The surface this binder covers is a mix of helix and loop on the initiation-control protein YabA from Lactobacillaceae, where hydrophobic and aromatic side chains lie among charged ones. The binder is a helical minibinder of 89 residues. All structures and outcomes here are computed, from predicted complexes assessed at the interface, and none is measured.

Target sequence: MNQDPFTDFQRLATEADSLARDLNAFRQELNRVLEQNAELMIENKHLRGRLDQLSGQNKQIDKPEMLPSRRNLEKLYDSGFHICNEMYGARRENNEPCAFCTSIIYGNGDRTSSRV

Starting binder: SNRFKRQKKAYKKMSADDILEFVNILEEIYEEEKKETDSKDEKKIIDVMLSIISKIKTSLASGDKEFAVELLVILVKLIFLYERLFFNN

Modelled complex:
């Protein structure tokens, strides 16, 4: 049984260094994706405005794929976990229903906060 | 409000088995979403989420629940960002 404090500290320091490296790489990639997404959203808004001015060209928007996203949330919720913003991932006490979760999964609620 | 502080407090009350069960379900979900997307950016973010899940599992297996909770908070922040970027319908 290893109880040497210096060995335990070195192991923890090694794991912390590895995590910090992963988090830094993630942070850099995240910032890059966020900047690219913002640029694409602005360009998409501009392009869609031009398409709307060119009249009502065919807008074939089928969105049955919302079901897979809600199915994933329902899977988490049915397994006994919250999926609402306030308690996401916490175990539901005695599997009691959560109005915020069910509003998101089955109602018109969403997890995206609107602007105040 | 500092919902992540409230979430962290709730995670501290969860058992290691509860945390493990939760992240195993997330892993299954994100491995499937990775197969279904053609977006390279989406795959990269999913890979980071899966990496954090793996580190949570390793931390739990070594008995370091406190570190696992810190990682879980980070994972949930990333999940919320990922959903805003790719699934805000």
């Amino acid at each position: 049984m290893n109880q040497d404090p210096f060995t335990d500290f070195q192991r923890l320091a090694t794991e912390a260094d590895s995590l910090a490296r992963d988090l830094n790489a993630f942070r850099q990639e995240l910032n890059r994706v966020l900047e690219q997404n913002a640029e694409l959203m602005i360009e998409n808004k501009h392009l869609r405005g031009r398409l709307d001015q060119l009249s009502g060209q065919n807008k074939q928007i089928d969105k049955p794929e919302m079901l897979p996203s809600r199915r994933n949330l329902e899977k988490l919720y049915d397994s006994g976990f919250h999926i609402c913003n306030e308690m996401y991932g916490a175990r539901r006490e005695n599997n009691e229903p959560c109005a915020f979760c069910t509003s998101i999964i089955y109602g018109n609620g969403d997890r995206t906060s609107s602007r105040v | 409000s500092n919902r992540f502080k409230r979430q962290k407090k709730a995670y501290k009350k969860m058992s290691a088995d509860d945390i493990l069960e939760f992240v195993n379900i997330l892993e299954e979900i994100y491995e499937e979403e990775k197969k279904e997307t053609d977006s390279k950016d989406e795959k990269k973010i999913i890979d980071v989420m899966l990496s954090i899940i793996s580190k949570i599992k390793t931390s739990l297996a070594s008995g370091d629940k406190e570190f696992a909770v810190e990682l879980l908070v980070i994972l949930v922040k990333l999940i919320f960002l990922y959903e805003r970027l790719f699934f805000n319908n």

Each step mutates the template, the best design so far. Mutations always belong to the binder, and the partners they touch belong to the target.

Suppose someone swaps in I29T+F80Q. Ile29, in helix 2, rests on the target's Asn72 and Leu76, and Phe80, in helix 4, on Asn85, Tyr88 and Arg111. Is that an upgrade for binding? No, a predicted downgrade. Thr29 hydrogen-bonds to Asn72 but leaves Leu76, Gln80 only grazes Asn85 and Tyr88, and the binder's Glu33 loses its hydrogen bond to Asn72. Lost hydrophobic cover is the likely cost, at either position or both.

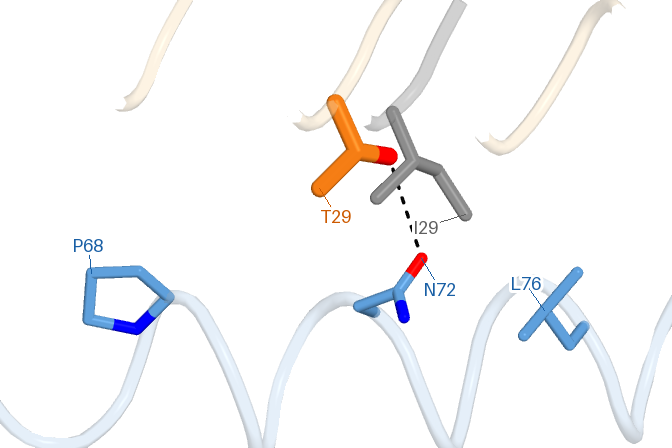
I29T beside the target's Pro68, Asn72 and Leu76, with the old side chain gray, the new one orange and target residues blue. In every panel, a dashed line is a polar contact in that particular model; a bond that most other predictions lack is treated as absent in the text.

What would you expect M14I+K55A+I74K to do to binding strength? Met14, in a loop, lies against the target's Phe81, Gly89 and Ala90, while Lys55 and Ile74 have no steady partner. The prediction is much weaker binding. Ile14 keeps only Ala90, and the binder's Tyr11 slips off Gly89. Lys74 gains a salt bridge to Glu35, which apparently cannot make up for the looser packing, though the new charge could itself be disruptive.

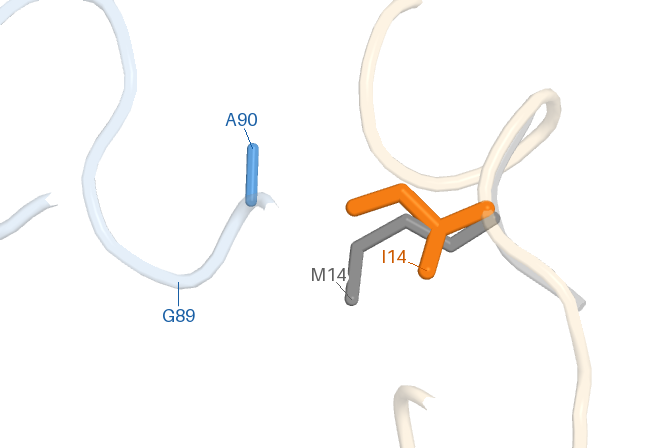
M14I near the target's Gly89 and Ala90, with the old binder laid onto the new pose.

K55M+T58S changes two helix 3 residues that have no lasting contact with the target. Is the effect on affinity enhancing, neutral or detrimental? Neutral, as modelled. Met55 brushes Leu30, and the pose shifts to add packing on the target's Arg27, Asn31 and Leu34, without evident benefit.

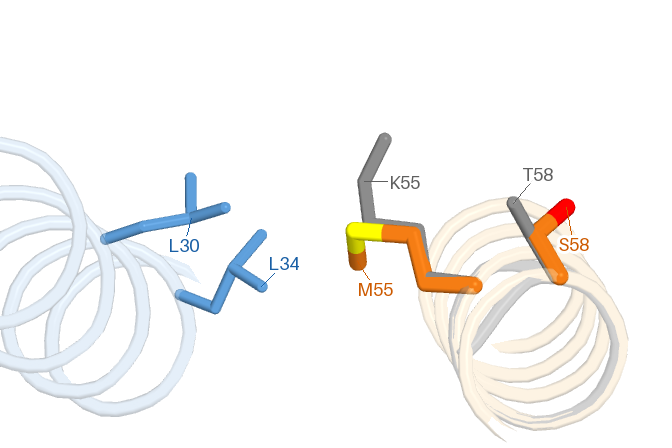
K55M+T58S near the target's Leu30 and Leu34, with the old binder overlaid on the new pose.

Now take L81Y+L85I, at two helix 4 leucines that do not engage the target. Would that be an upgrade? No, it is predicted to be more of a wash. Tyr81 settles on the target's Val33, Leu34 and Asn37, and Ile85 skims Asn37 and Met41. Added contact alone need not make a better design.

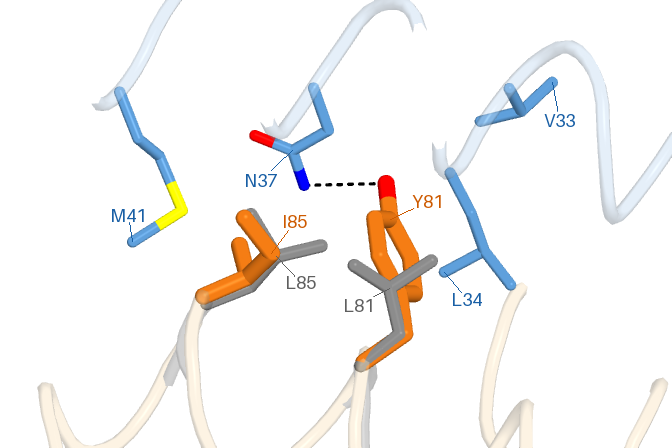
L81Y+L85I by the target's Val33, Leu34, Asn37 and Met41, with the old binder superposed on the new pose.

The binder's Ile25, in helix 2, touches Lys75 and Leu76, and Phe80 still covers Asn85, Tyr88 and Arg111. What should I25L+F80L do to binding, if anything? Probably nothing, says the prediction. Leu25 meets Leu76 and Phe81, and Leu80 holds on to Tyr88. Set beside the earlier glutamine, this suggests that position 80 can do without a ring if it stays hydrophobic.

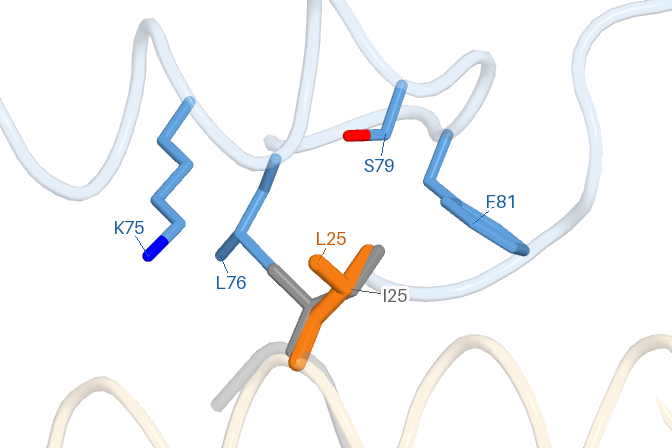
I25L among the target's Lys75, Leu76, Ser79 and Phe81.

How would you classify R3Y+I45L+L78M, given that Arg3, in the opening loop, leans on the target's Asn85 and Glu86, while Ile45 and Leu78 have no regular partner? The computed effect is neutral. Tyr3 keeps the same neighbours, and in a shifted pose Leu45 and Met78 both reach the target's Phe26, seemingly to little effect.

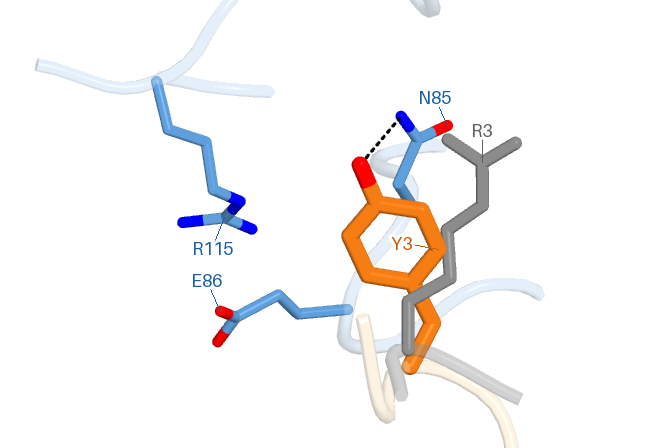
R3Y with the target's Asn85, Glu86 and Arg115.

Imagine A10F+L85T. Ala10, in helix 1, just reaches the target's Met87 and Ala90, and Leu85 makes no stable contact. Does binding improve? No, it is predicted to decline. Phe10 packs against Met87 and Ala90, and Thr85 against Leu34, as the pose moves. These contacts do not explain the loss.

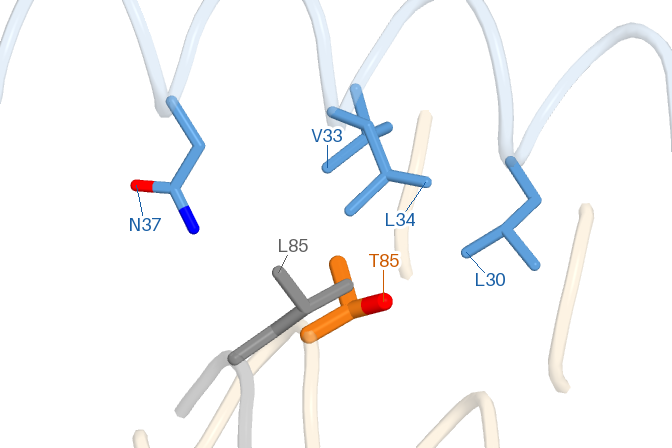
L85T near the target's Leu30, Val33, Leu34 and Asn37.

What do you expect of R3P+K55M, which replaces the arginine lying on the target's Asn85 and Glu86 and the unpartnered lysine in helix 3? Predicted binding stays about the same. Pro3 touches Glu86, and Met55 finds no steady partner. Position 3 appears to accept very different shapes.

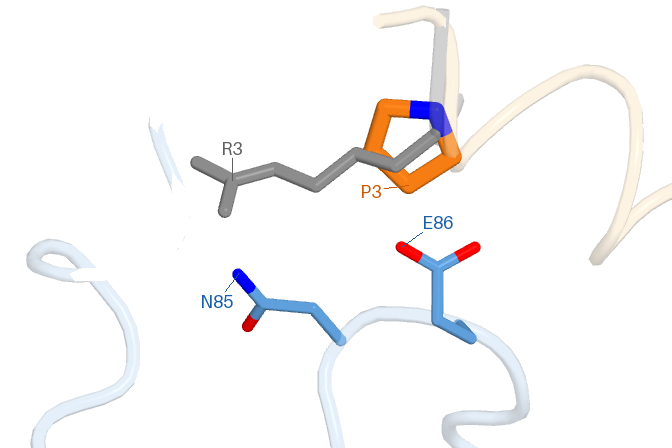
R3P beside the target's Asn85 and Glu86.

R3P+E21Q pairs that same proline with a mutation in helix 2, where Glu21 rests on the target's Phe81 and forms a salt bridge with Arg91. Enhancing, neutral or detrimental? Neutral, by prediction. Pro3 hardly touches the target, while Gln21 keeps Phe81 and hydrogen-bonds to Arg91. A neutral polar group of similar length can apparently stand in for the charge.

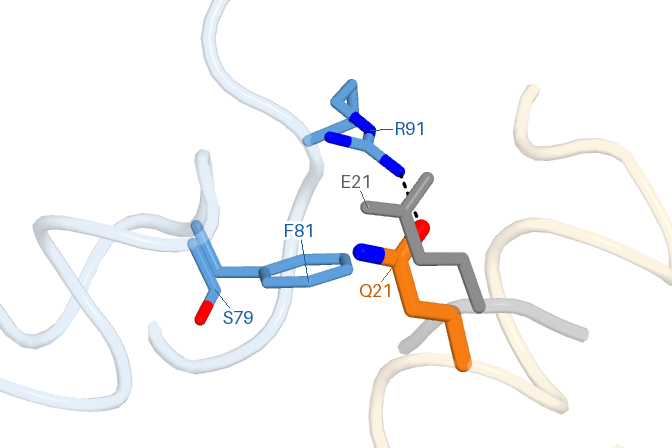
E21Q with the target's Ser79, Phe81 and Arg91.

Suppose we put in Q7R+F67Q+E83F. Gln7, in helix 1, hydrogen-bonds to the backbone of the target's Asn85; in helix 4, Phe67 has no steady partner and Glu83 forms a salt bridge with Arg111. Is this an upgrade? Yes, a predicted upgrade, and it becomes the template. Arg7 keeps the backbone bond, and the shifted pose gives the binder's Arg3 a salt bridge to Glu86. Neither Gln67 nor Phe83 holds a contact here. Extra positive charge near the target's Glu86 may help, but no single mutation can be credited.

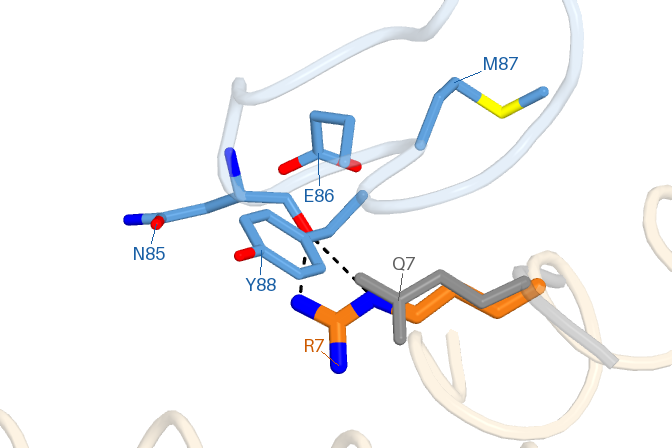
Q7R alongside the target's Asn85, Glu86, Met87 and Tyr88.

Arg3 now packs against the target's Asn85 and pairs with Glu86, while Glu36, in helix 2, is unengaged. What would R3L+E36R do to binding strength? Probably nothing, according to the model. Leu3 touches Glu86 without any charge pairing, so that salt bridge seems unlikely to explain the previous gain by itself.

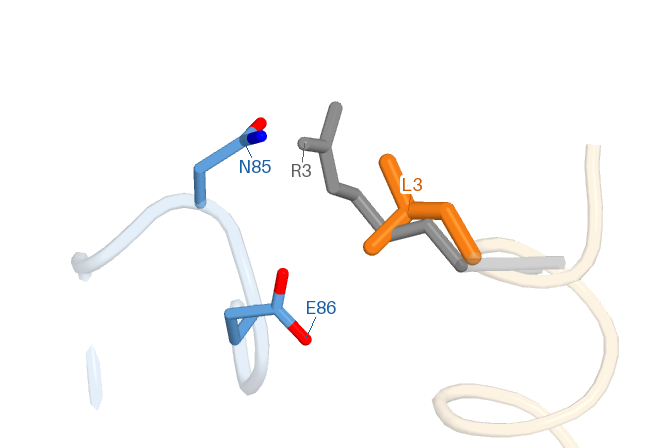
R3L by the target's Asn85 and Glu86, with the old binder laid onto the new pose.

Consider K44E+F86Y, where neither Lys44 in helix 3 nor Phe86 in helix 4 has a steady hold on the target. How would you classify its effect on affinity? Enhancing, as computed, and both mutations join the template. Glu44 forms a salt bridge with the target's Lys45, as does the binder's Asp41 in the new pose. Tyr86 hydrogen-bonds to the backbone of His46 and packs against His46 and Pro64. An acid facing a lysine and a ring with an added hydroxyl are both plausible contributors, and this step cannot separate them.

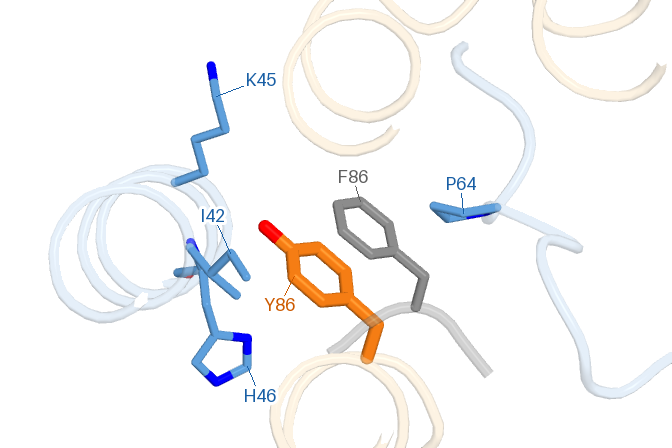
F86Y among the target's Ile42, Lys45, His46 and Pro64, with the old binder overlaid on the new pose.

In this template, Arg6 grazes the target's Glu86 and Met87, Lys77 forms a salt bridge with Glu35, and Leu78 fits against Ala38, Glu39 and Ile42. Would R6K+K77Y+L78Y be an upgrade? No, a large predicted downgrade. Lys6 pairs with Glu86, Tyr77 touches Ala38, and Tyr78 hydrogen-bonds to Asn37 and the backbone of Leu34 and Ala38. Yet the bridge from position 77 is gone, and position 78 leaves Glu39 and Ile42. Two bulky rings on helix 4 may fit poorly against the target's helix.

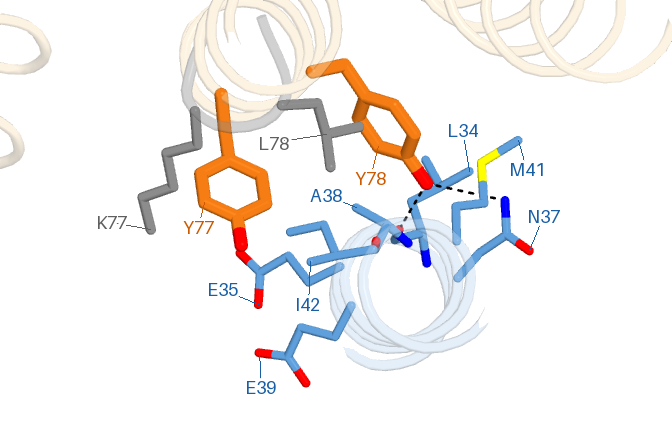
K77Y+L78Y facing the target's Leu34, Glu35, Asn37, Ala38, Glu39, Met41 and Ile42.

What, if anything, should E33D+I46V+F83S do? Glu33 touches the target's Glu65 and Met66, bonding to the former's backbone despite their like charges; Ile46 lies on Met66, and Phe83 now on Leu67 and Pro68. The model expects little change in binding. Val46 keeps Met66, Asp33 makes only glancing contact, and Ser83 lets go. The ring at 83 therefore looks dispensable.

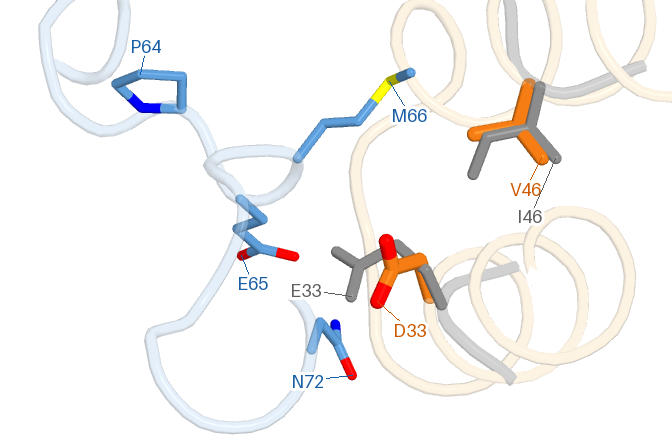
E33D+I46V near the target's Pro64, Glu65, Met66 and Asn72.

Is Y11M+L26I enhancing, neutral or detrimental? Tyr11, in helix 1, hydrogen-bonds to the backbone of the target's Tyr88 and covers Gly89 and Ala90, while Leu26, in helix 2, touches Leu76. The predicted effect is detrimental. Ile26 retains Leu76, but Met11 only brushes Tyr88. Losing the tyrosine's hydrogen bond and flat packing face is the likelier cause.

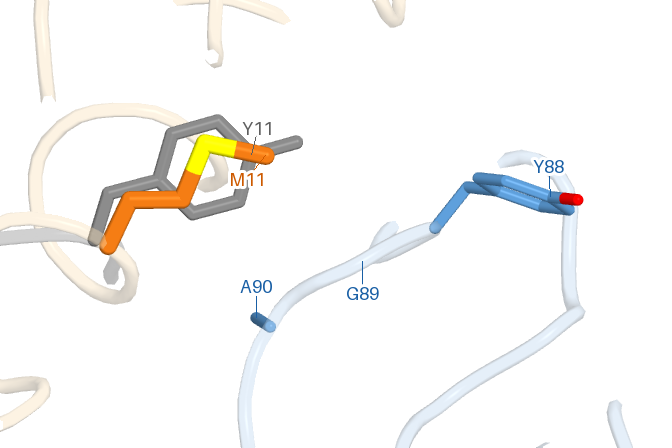
Y11M against the target's Tyr88, Gly89 and Ala90.

Say someone introduces I52A+Q67N+Y86N. Ile52, in helix 3, sits on the target's Leu34; Gln67 touches Arg27 and hydrogen-bonds to Asn31; Tyr86 holds His46 and Pro64. An upgrade? No, a downgrade in the model. Asn67 preserves its contacts, but Ala52 and Asn86 lose theirs, and the binder's Asp41 loses its salt bridge to Lys45. The shorter side chains at 52 and 86 probably cannot span the gap.

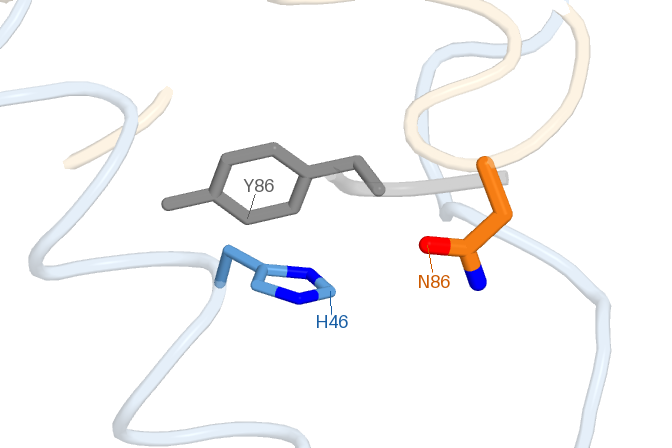
Y86N near the target's His46, with the old binder superposed on the new pose.

Where would you expect I25V+I79M+L81T to take binding? Ile25 contacts the target's Lys75, Leu76 and Phe81; in helix 4, Ile79 skims Leu67 and Tyr88, and Leu81 rests on Glu39 and Ile42. It is predicted to stay about level. Val25 gives up Phe81 and Thr81 loosens, while Met79 packs against Tyr88, so small losses and gains may cancel.

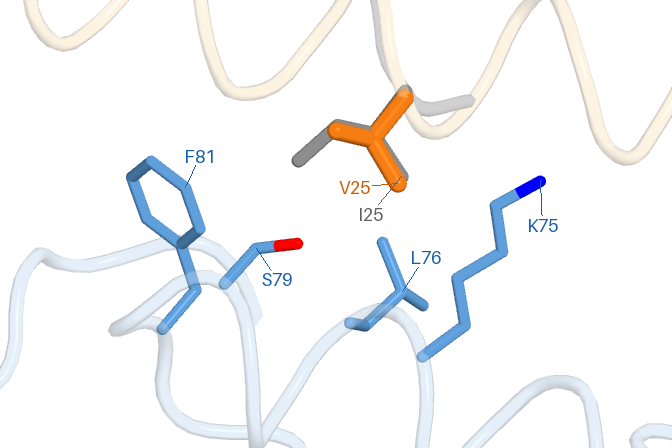
I25V beside the target's Lys75, Leu76, Ser79 and Phe81.

How would you class D38P+F83Q, with Asp38 in a loop that has no steady target contact and Phe83 on the target's Leu67 and Pro68? Neutral for predicted affinity. Pro38 stays unengaged and Gln83 scarcely reaches Pro68, again suggesting that packing at 83 adds little.

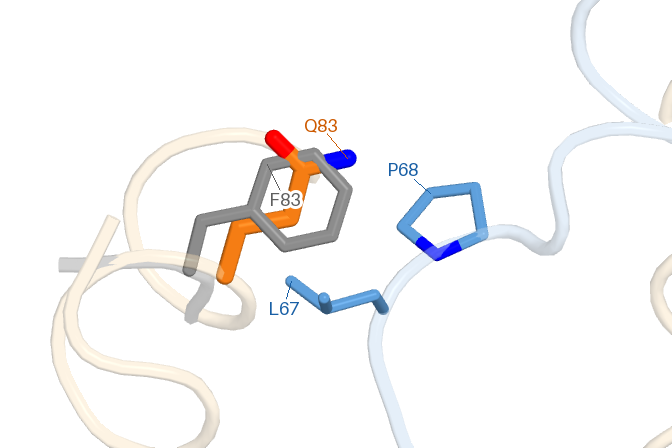
F83Q with the target's Leu67 and Pro68.

The best design is thus the template carrying Q7R+K44E+F67Q+E83F+F86Y. It is predicted to bind far better than the start, with a confidently modelled interface.

Final binder: SNRFKRRKKAYKKMSADDILEFVNILEEIYEEEKKETDSKDEKEIIDVMLSIISKIKTSLASGDKEQAVELLVILVKLIFLYFRLYFNN

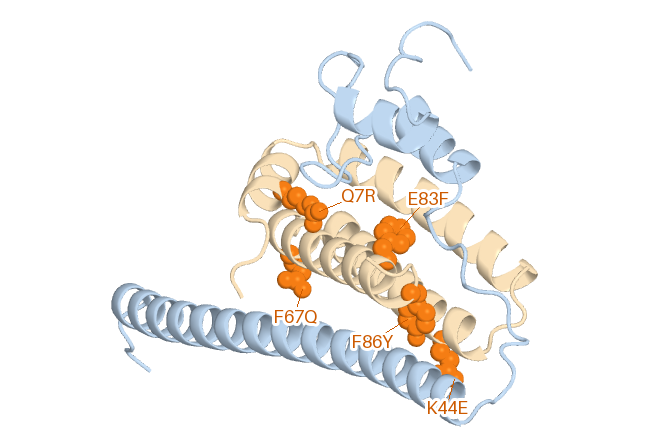
The final complex, with the target pale blue, the binder pale orange and side chains that differ from the start as orange spheres.

So what does this target want? The predictions favor hydrophobic cover over its Leu76, Phe81 and Tyr88 to Ala90, supplied by the binder's Met14, Phe22, Ile25, Leu26, Ile29 and Phe80, with Arg7 and Tyr11 bonding to the target's backbone. Along the target's helix from Arg27 to His46, they favor binder acids at 41 and 44 facing Lys45, a lysine at 77 facing Glu35, aliphatic side chains at 52 and 78, an amide at 67 and a tyrosine at 86. These preferences are inferred from contacts and grouped mutations.

Binder positions 3 and 83 appear permissive, and 25 and 80 accept some other hydrophobic side chains. The predictions argue against combinations that put polar residues at 29 and 80, bulky rings at 77 and 78, or short side chains at 52 and 86, and against giving up Tyr11 or Met14. In these models, new contacts elsewhere do not make up for losing that fit.